User: What is the target, and where does the binder sit?

Expert: It is a nucleotidyltransferase domain-containing protein from Pseudomonadota, possibly a single domain of it. The binder, a nanobody, covers a helical face with hydrophobic and acidic patches, a neighbouring strand and a loop.

User: These are the sequences, each numbered sequentially rather than by an antibody scheme.

Target: MNAYTPLLMELRNGLAAIYGDKLARLVLYGSRARGDYDARSDWDVAVFLRSFDGLLVELDRVTDVTTKILEDTGELISPQIFLVEEYASQEIPLMYAIRREGIEI

Starting nanobody: QVQLQESGGGLEQPGGSLRLSCATSGVVIRIFLTGWYRQAPGKQRELVATFLKLDRILYADFVEGRFTISRDNAKNTVYLQMNGLRPEDTAVYYCHAQIFTLSSGLARNYWGQGTQVTVSS

Predicted starting complex, target first:
């Protein structure tokens, strides 16, 4: 069992409790997904929702969960929030990295 | 363009005090977290103290009431008052903030360059 599995499970469970069916995908990317991180590396996470009530509204909801994880583990998560339709985008450069190296959570 | 600038580190004797300051510059829409981390040689960076949402404060257990975090919103500055310093508090102290900006479109973690605190043994 990867030492970071409890953190990712807590993230998934917390977001699923908030969003239910609105949570379409949850993807770890960046250095933690590539395996080239150091102890100072953030956890880069893309949250794909089926709909938005507003970007700041969704960030407030997501950061309630990531704050709990900070309290529980000391780890910082950098969340990004997208509509699920954006996952396949050819016009968002970050989506190439997410599709290439991302790990579904 | 958000930048964090620490000051106030230095050398102290056991039992001494230091006050760290961190000024935030740039256009900020929402701050989700703002506080202090530290890293001693050979160790992982660890939380010291942070403001959470709704003015809640989280302190690491090792603080044991010796440090106090505060802020001045008019100056966009966060402080760490460190009392009862011990040799094991020796570390580089980093200001941290998780901030939403329009230019980034996301909540990103920002770090200062660090300020050295050294407590003689």
């Amino acid at each position: 069992m990867n030492a970071y599995t409890p953190l990712l499970m807590e993230l998934r469970n917390g977001l699923a409790a908030i969003y239910g069916d609105k949570l379409a995908r949850l993807v770890l990317y960046g250095s933690r997904a590539r395996g080239d991180y150091d102890a100072r590396s953030d956890w880069d996470v893309a949250v794909f929702l089926r709909s938005f009530d507003g970007l700041l509204v969704e960030l407030d909801r997501v950061t309630d969960v990531t704050t709990k994880i900070l309290e529980d583990t000391g780890e910082l998560i950098s969340p990004q929030i997208f509509l699920v339709e954006e996952y396949a985008s050819q016009e968002i450069p970050l989506m190439y990295a997410i599709r290439r190296e991302g790990i579904e959570i | 363009q958000v930048q964090l600038q620490e000051s106030g580190g230095g050398l102290e004797q056991p039992g001494g005090s230091l006050r760290l300051s961190c000024a935030t510059s740039g256009v900020v829409i929402r701050i989700f977290l703002t506080g202090w981390y530290r890293q001693a040689p050979g160790k992982q960076r660890e939380l010291v103290a942070t403001f959470l949402k709704l003015d809640r404060i989280l302190y690491a257990d090792f603080v044991e009431g010796r440090f106090t975090i505060s802020r001045d919103n008019a100056k966009n500055t966060v402080y760490l008052q460190m009392n009862g310093l011990r040799p094991e508090d020796t570390a580089v102290y980093y200001c941290h903030a998780q901030i939403f900006t329009l230019s980034s479109g996301l909540a990103r973690n920002y770090w200062g360059q660090g300020t050295q605190v050294t407590v003689s043994s």

Expert: Every effect comes from comparing modelled complexes, so structures and outcomes are computed, not measured. Each mutant is built on and judged against the incumbent, the best design so far.

User: What does tyrosine in place of the binder's Leu52, in CDR2, do?

Expert: It ranks worse. Leucine rests against the target's Thr67 and Glu71, and the ring may be too bulky there, though the mutant has no reliable pose to check.

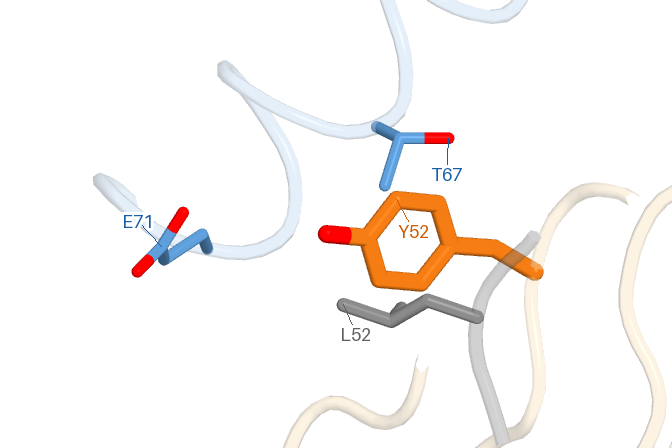
Tyrosine in place of Leu52 near Thr67 and Glu71, with the old side chain gray, the new orange and target residues blue. The close-ups each come from a single predicted structure, whose polar contacts are dashed; the discussion ignores those that don't recur across predictions.

User: What about isoleucine in place of Phe32, arginine in place of Leu58, phenylalanine in place of Ala107 and alanine in place of Asn109?

Expert: Computed binding is about level. In CDR3, Phe107 extends beyond the target's Leu59 to Thr63, Ser78 and Pro79 and forms a backbone hydrogen bond to Gln80, while Ala109 gives up a hydrogen bond to Asp42. Ile32 loses the target's Asp60, and Arg58 bonds to Glu71's backbone. Gains and losses may cancel, so the incumbent stays.

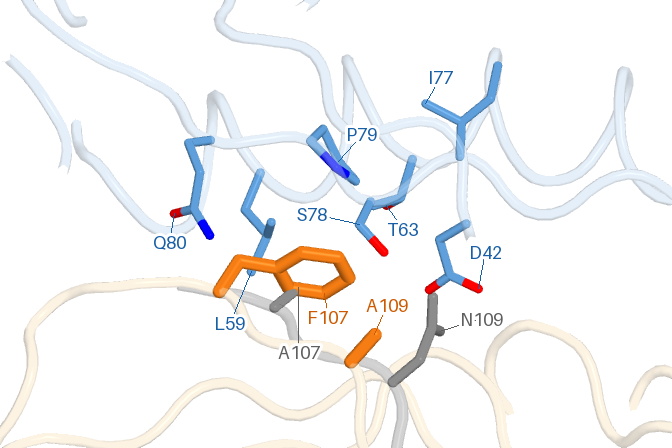
Phenylalanine in place of Ala107 and alanine in place of Asn109, with the target's Asp42, Leu59 and Pro79.

User: And aspartate in place of Gln98, in CDR3?

Expert: That is a predicted loss. Glutamine hydrogen-bonds to the backbone of the target's Ile77. Aspartate is shorter and has no side-chain donor, which may explain it, but the mutant's placement is uncertain.

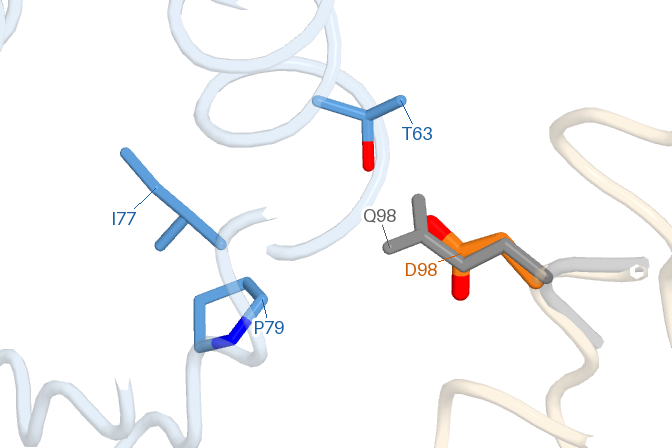
Aspartate in place of Gln98, near the target's Ile77.

User: How does threonine in place of Lys53, in CDR2, fare?

Expert: Computed binding falls sharply. Lysine forms a salt bridge with the target's Asp64 and hydrogen bonds to Thr63 and Asp60's backbone. No dependable pose emerges, but a short, neutral side chain probably cannot serve this acidic patch.

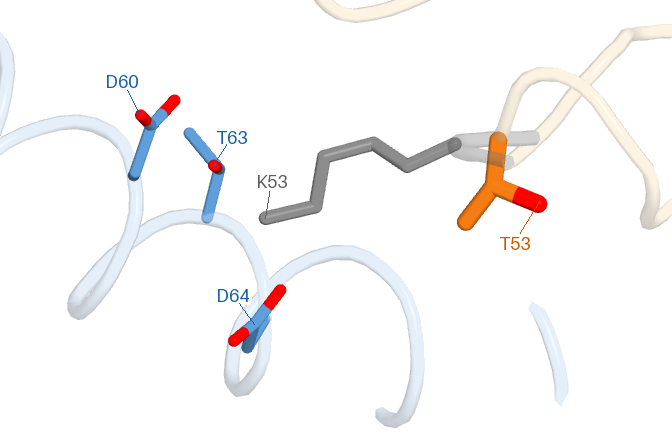
Threonine in place of Lys53, beside the target's Asp60, Thr63 and Asp64.

User: What happens with tyrosine in place of Gly105, in CDR3?

Expert: The ranking is essentially unchanged. Glycine only grazes the target's Leu55, whereas tyrosine lies against Leu55 and Phe82. The added contact brings no predicted benefit, and the mutation is not kept.

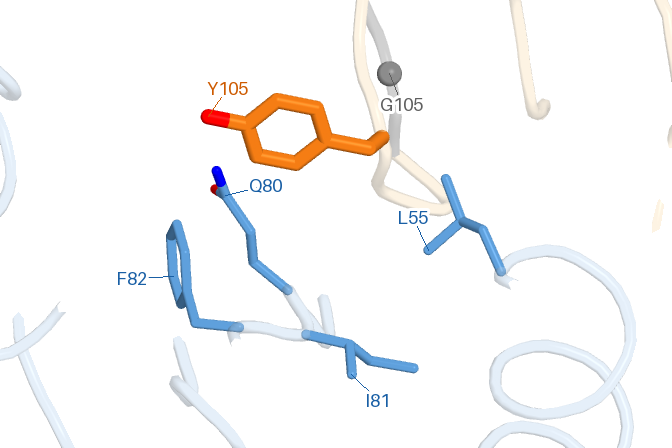
Tyrosine in place of Gly105, with the target's Leu55 and Phe82.

User: And leucine in place of Ala107?

Expert: It brings a large predicted gain and becomes the incumbent. Alanine touches only the target's Leu59. Leucine also reaches Pro79, and its backbone hydrogen-bonds to Gln80, although the binder's Asn109 loses some packing against Asp42. Leucine probably fills a hydrophobic gap between helix and strand, settling the loop.

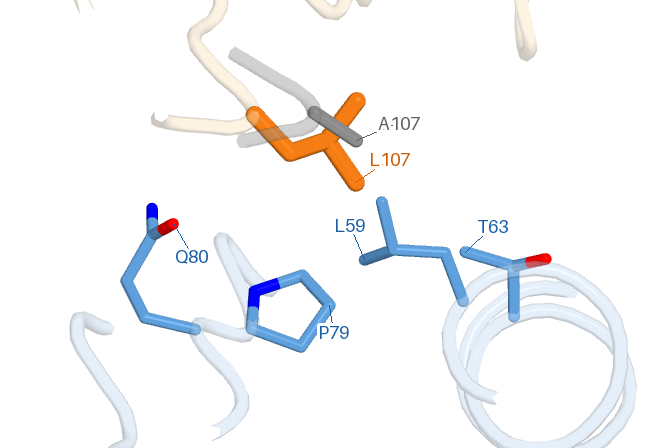
Leucine in place of Ala107, among the target's Leu59, Pro79 and Gln80.

User: What of valine in place of Leu52?

Expert: Computed binding goes up, and Val52 is carried forward with Leu107. Valine keeps the target's Thr67 but leaves Glu71, while the binder's framework Gln39 gains a hydrogen bond to the target's Arg40. A compact side chain may let the nanobody seat better.

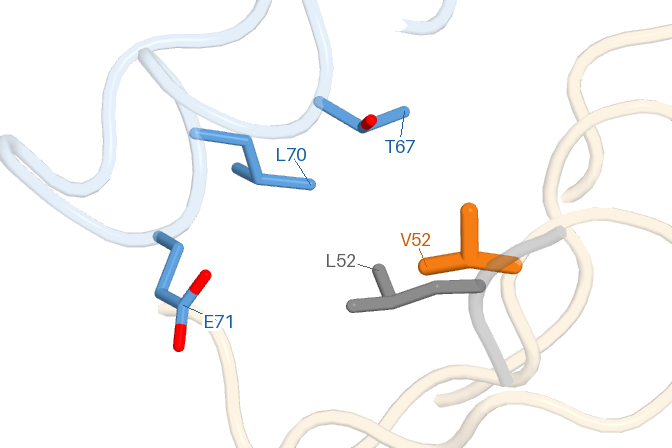
Valine in place of Leu52, near the target's Thr67 and Glu71.

User: How about leucine in place of Arg56, in CDR2?

Expert: This mutant ranks worse. Arginine's salt bridge with the target's Glu71 disappears, and leucine finds no lasting partner. The binder's Gln39 also loses its hydrogen bond. Reach and positive charge both seem useful here.

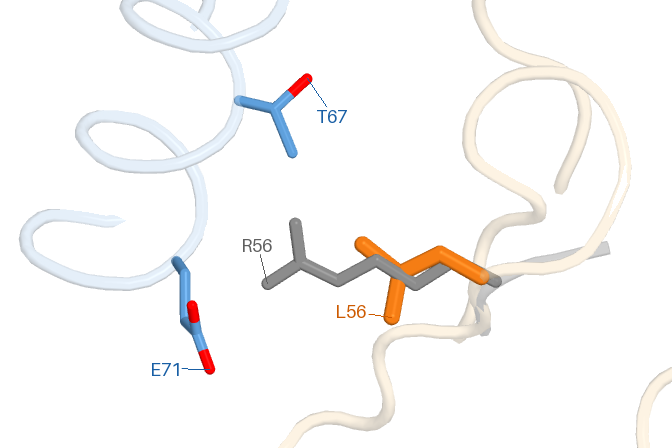
Leucine in place of Arg56, near the target's Thr67 and Glu71.

User: Take serine in place of Leu58, alanine in place of Leu106, tyrosine in place of Leu107 and glutamine in place of Asn109. What follows?

Expert: A large predicted loss. Ser58 trades packing for a hydrogen bond to the target's Glu71, Ala106 nearly lets go of Gln80, and Gln109 no longer hydrogen-bonds to Asp42. Tyr107 bonds to the target's Thr63, but its backbone bond to Gln80 goes, as does the binder's Lys53 bond to Thr63. This mutant alone cannot apportion the loss.

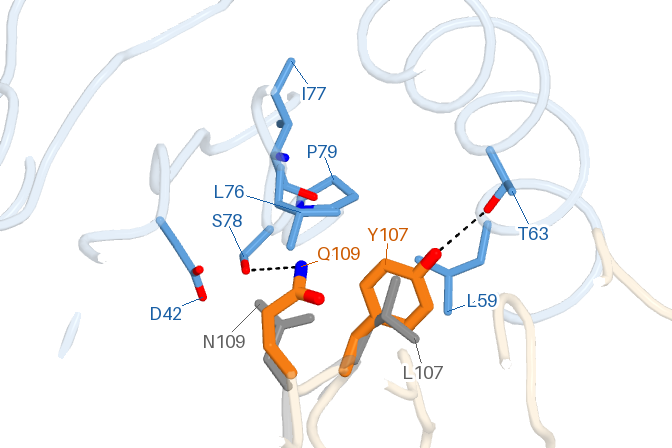
Tyrosine in place of Leu107 and glutamine in place of Asn109, with the target's Asp42, Thr63 and Pro79.

User: What does isoleucine in place of Leu107 give?

Expert: Computed binding goes down. Isoleucine keeps the contacts with the target's Leu59, Pro79 and Gln80, and only the distant Gln39 bond to the target's Arg40 is lost. The local contacts don't explain this, though branching nearer the backbone may fit less well.

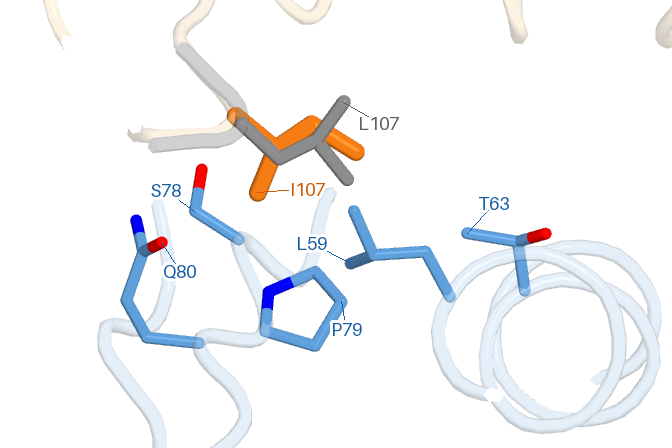
Isoleucine in place of Leu107, among the target's Leu59, Pro79 and Gln80.

User: What about alanine in place of Leu33, tyrosine in place of Phe100, tyrosine in place of Leu106 and proline in place of Leu107?

Expert: Together they rank far worse. The original residues cover the target's Leu70, the Leu55, Leu56 and Leu59 cluster, Pro79 and Gln80. Alanine removes hydrophobic bulk and proline lacks a backbone donor, but without a trustworthy pose or separate mutants, no single cause stands out.

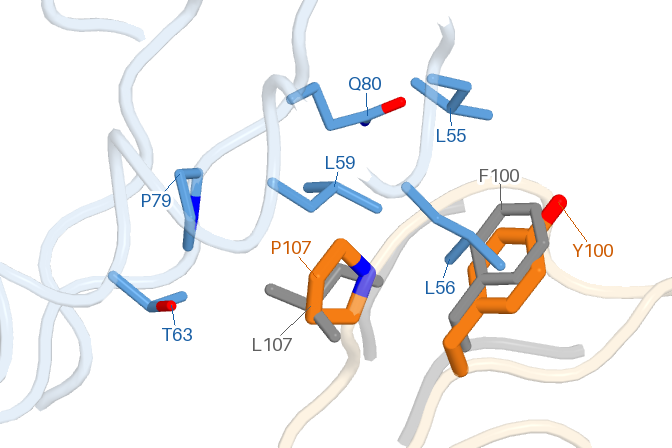
Proline in place of Leu107 and tyrosine in place of Phe100, near the target's Leu55, Leu59 and Gln80.

User: And arginine in place of Gly105?

Expert: Computed binding holds steady, and the incumbent stays. Glycine has no consistent contact here, and arginine merely brushes the target's Leu55. Like tyrosine, it suggests a tolerant position at the rim.

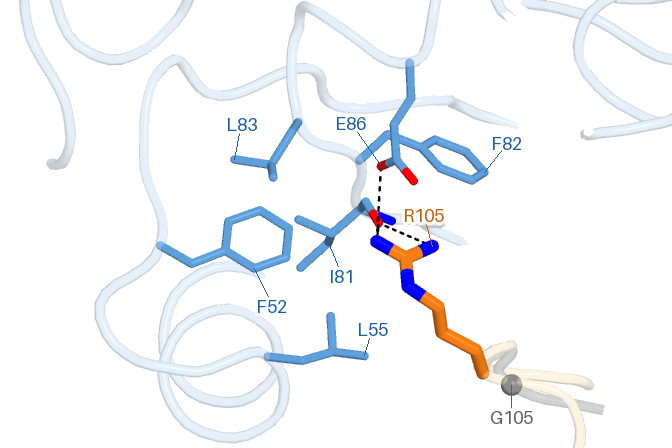
Arginine in place of Gly105, near the target's Leu55 and Glu86.

User: How does tyrosine in place of Leu107 do alone?

Expert: The predicted loss is large. Tyrosine retains leucine's contacts and adds a hydrogen bond to the target's Thr63. However, the binder's Lys53 loses its bond to that threonine, Leu33 leaves the target's Leu70, and Gln39 loses its bond to Arg40. The long, polar-tipped ring may shift the whole binder, and could account for much of the loss in the earlier Tyr107 mutant.

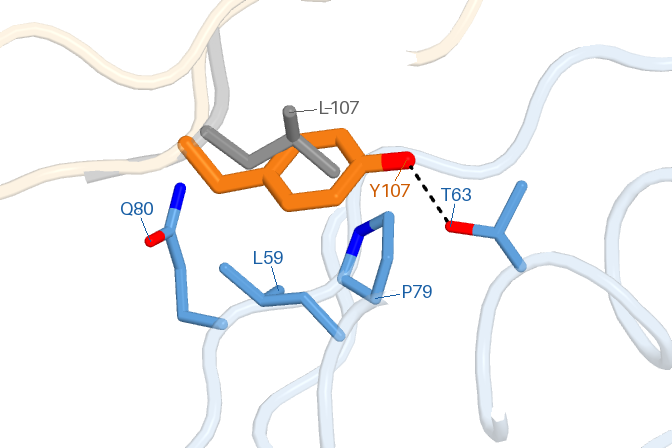
Tyrosine in place of Leu107, with the target's Leu59, Thr63 and Pro79.

User: What comes of asparagine in place of Val52?

Expert: It ranks worse. Asparagine hardly reaches the target's Thr67, and the binder loses both Arg56's salt bridge and Gln39's hydrogen bond. Being small seems insufficient, since valine's branched shape and nonpolar surface probably supply the packing.

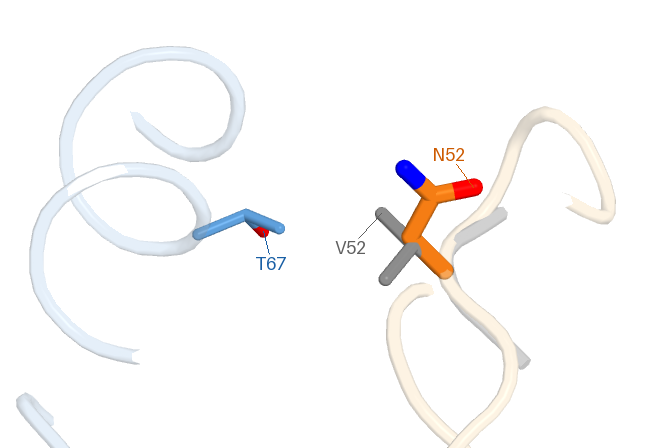
Asparagine in place of Val52, beside the target's Thr67.

User: And histidine in place of Arg56?

Expert: Computed binding drops. Histidine, shorter and mostly uncharged, makes no stable contact to replace the salt bridge with the target's Glu71. As with leucine, losing that ion pair is the likely reason.

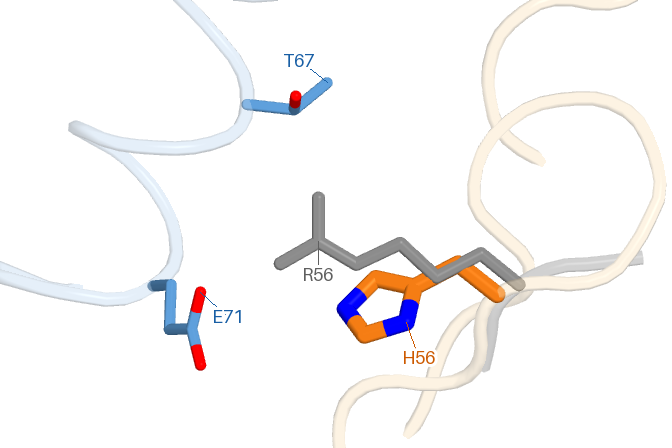
Histidine in place of Arg56, near the target's Thr67 and Glu71.

User: How about threonine in place of Val52, arginine in place of Lys53, aspartate in place of Leu54 and isoleucine in place of Leu58?

Expert: This CDR2 set is a predicted gain and becomes the incumbent. Arg53 gives up lysine's hydrogen bonds but forms salt bridges with both Asp60 and Asp64 on the target. Thr52, shaped like valine, keeps the target's Thr67, Ile58 keeps Glu71, and position 54 still has no regular partner. The extra salt bridge is a plausible cause, but no mutant isolates it.

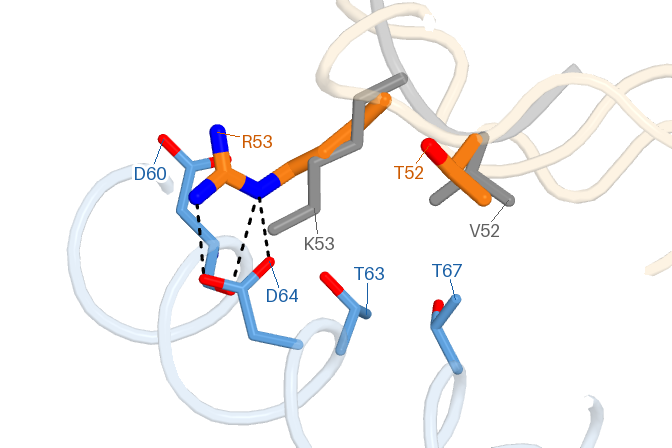
Arginine in place of Lys53 and threonine in place of Val52, with the target's Asp60, Asp64 and Thr67.

User: What about leucine in place of Arg30, tyrosine in place of Phe32, lysine in place of Arg56 and histidine in place of Ile58?

Expert: The combination ranks worse. In CDR1, Leu30 still touches the target's Leu56 but loses the Asp60 salt bridge, while Tyr32 adds a hydrogen bond to Leu56's backbone. His58 stays against the target's Glu71, but Lys56, despite its charge, does not hold that salt bridge. The binder's Asp54 also comes near the target's like-charged Asp64, and Leu33 and Thr52 lose their packing. Poorer charge pairing may be responsible, though the mutations cannot be separated.

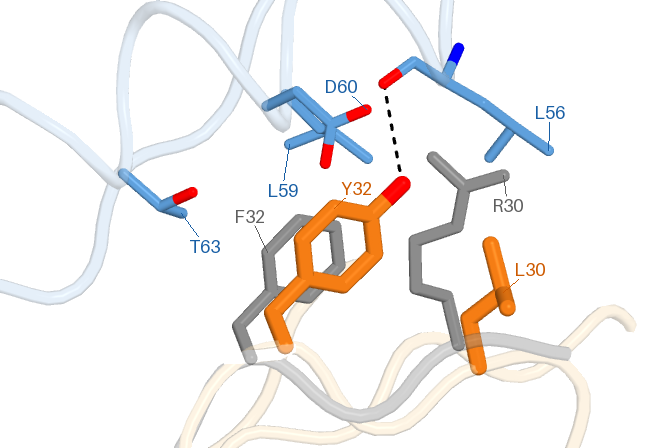
Tyrosine in place of Phe32 and leucine in place of Arg30, with the target's Leu56 and Asp60.

User: And asparagine in place of Phe100, in CDR3?

Expert: Computed binding declines. Phenylalanine spans the target's Leu55, Leu56 and Leu59, whereas asparagine touches only Leu59. A small polar group probably leaves this hydrophobic patch poorly covered.

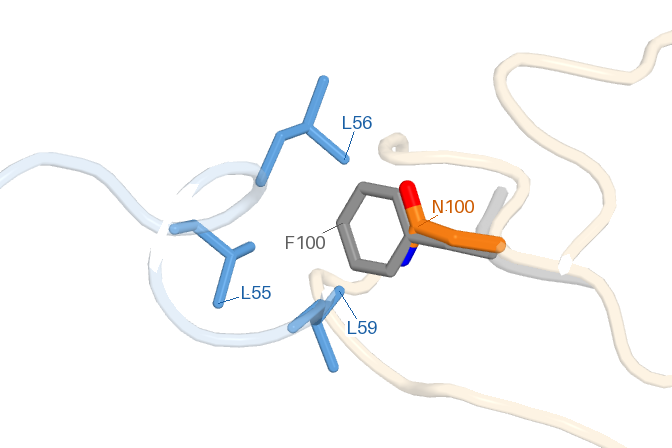
Asparagine in place of Phe100, by the target's Leu55, Leu56 and Leu59.

User: Which design is best overall?

Expert: The one carrying Thr52, Arg53, Asp54, Ile58 and Leu107. It ranks far better than the start, and its interface is predicted with confidence.

Final nanobody: QVQLQESGGGLEQPGGSLRLSCATSGVVIRIFLTGWYRQAPGKQRELVATFTRDDRIIYADFVEGRFTISRDNAKNTVYLQMNGLRPEDTAVYYCHAQIFTLSSGLLRNYWGQGTQVTVSS

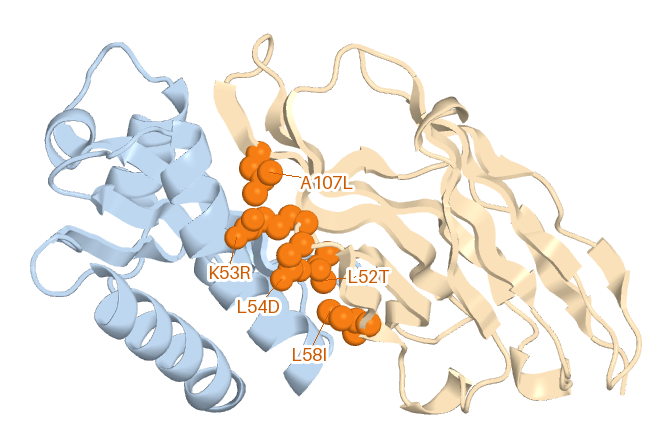
The final complex, with the target pale blue, the binder pale orange and side chains that differ from the start as orange spheres.

User: What does this target want from a binder?

Expert: The predictions favor hydrophobic cover around the target's Leu59. The binder's Leu107 fits between Leu59 and Pro79, ranking above alanine, isoleucine and tyrosine, while Phe100 covers the leucine cluster with Phe32 alongside.

They also favor long, positive side chains facing the target's acids: arginine or lysine at binder position 53 for Asp60 and Asp64, and Arg56 for Glu71. Arg30 pairs with Asp60 too, though it is never changed alone. Position 52 suits a compact branched residue, valine or apparently threonine, against the target's Thr67. Along the target's strand, the binder's Gln98 and Asn109 supply hydrogen bonds.

The predictions argue against tyrosine at 52 or 107, asparagine at 52 or 100, aspartate at 98, and removing the charge at 53 or 56. Enlarging position 105 brings no computed benefit, and an added hydrogen bond may be a poor trade if it unsettles contacts elsewhere.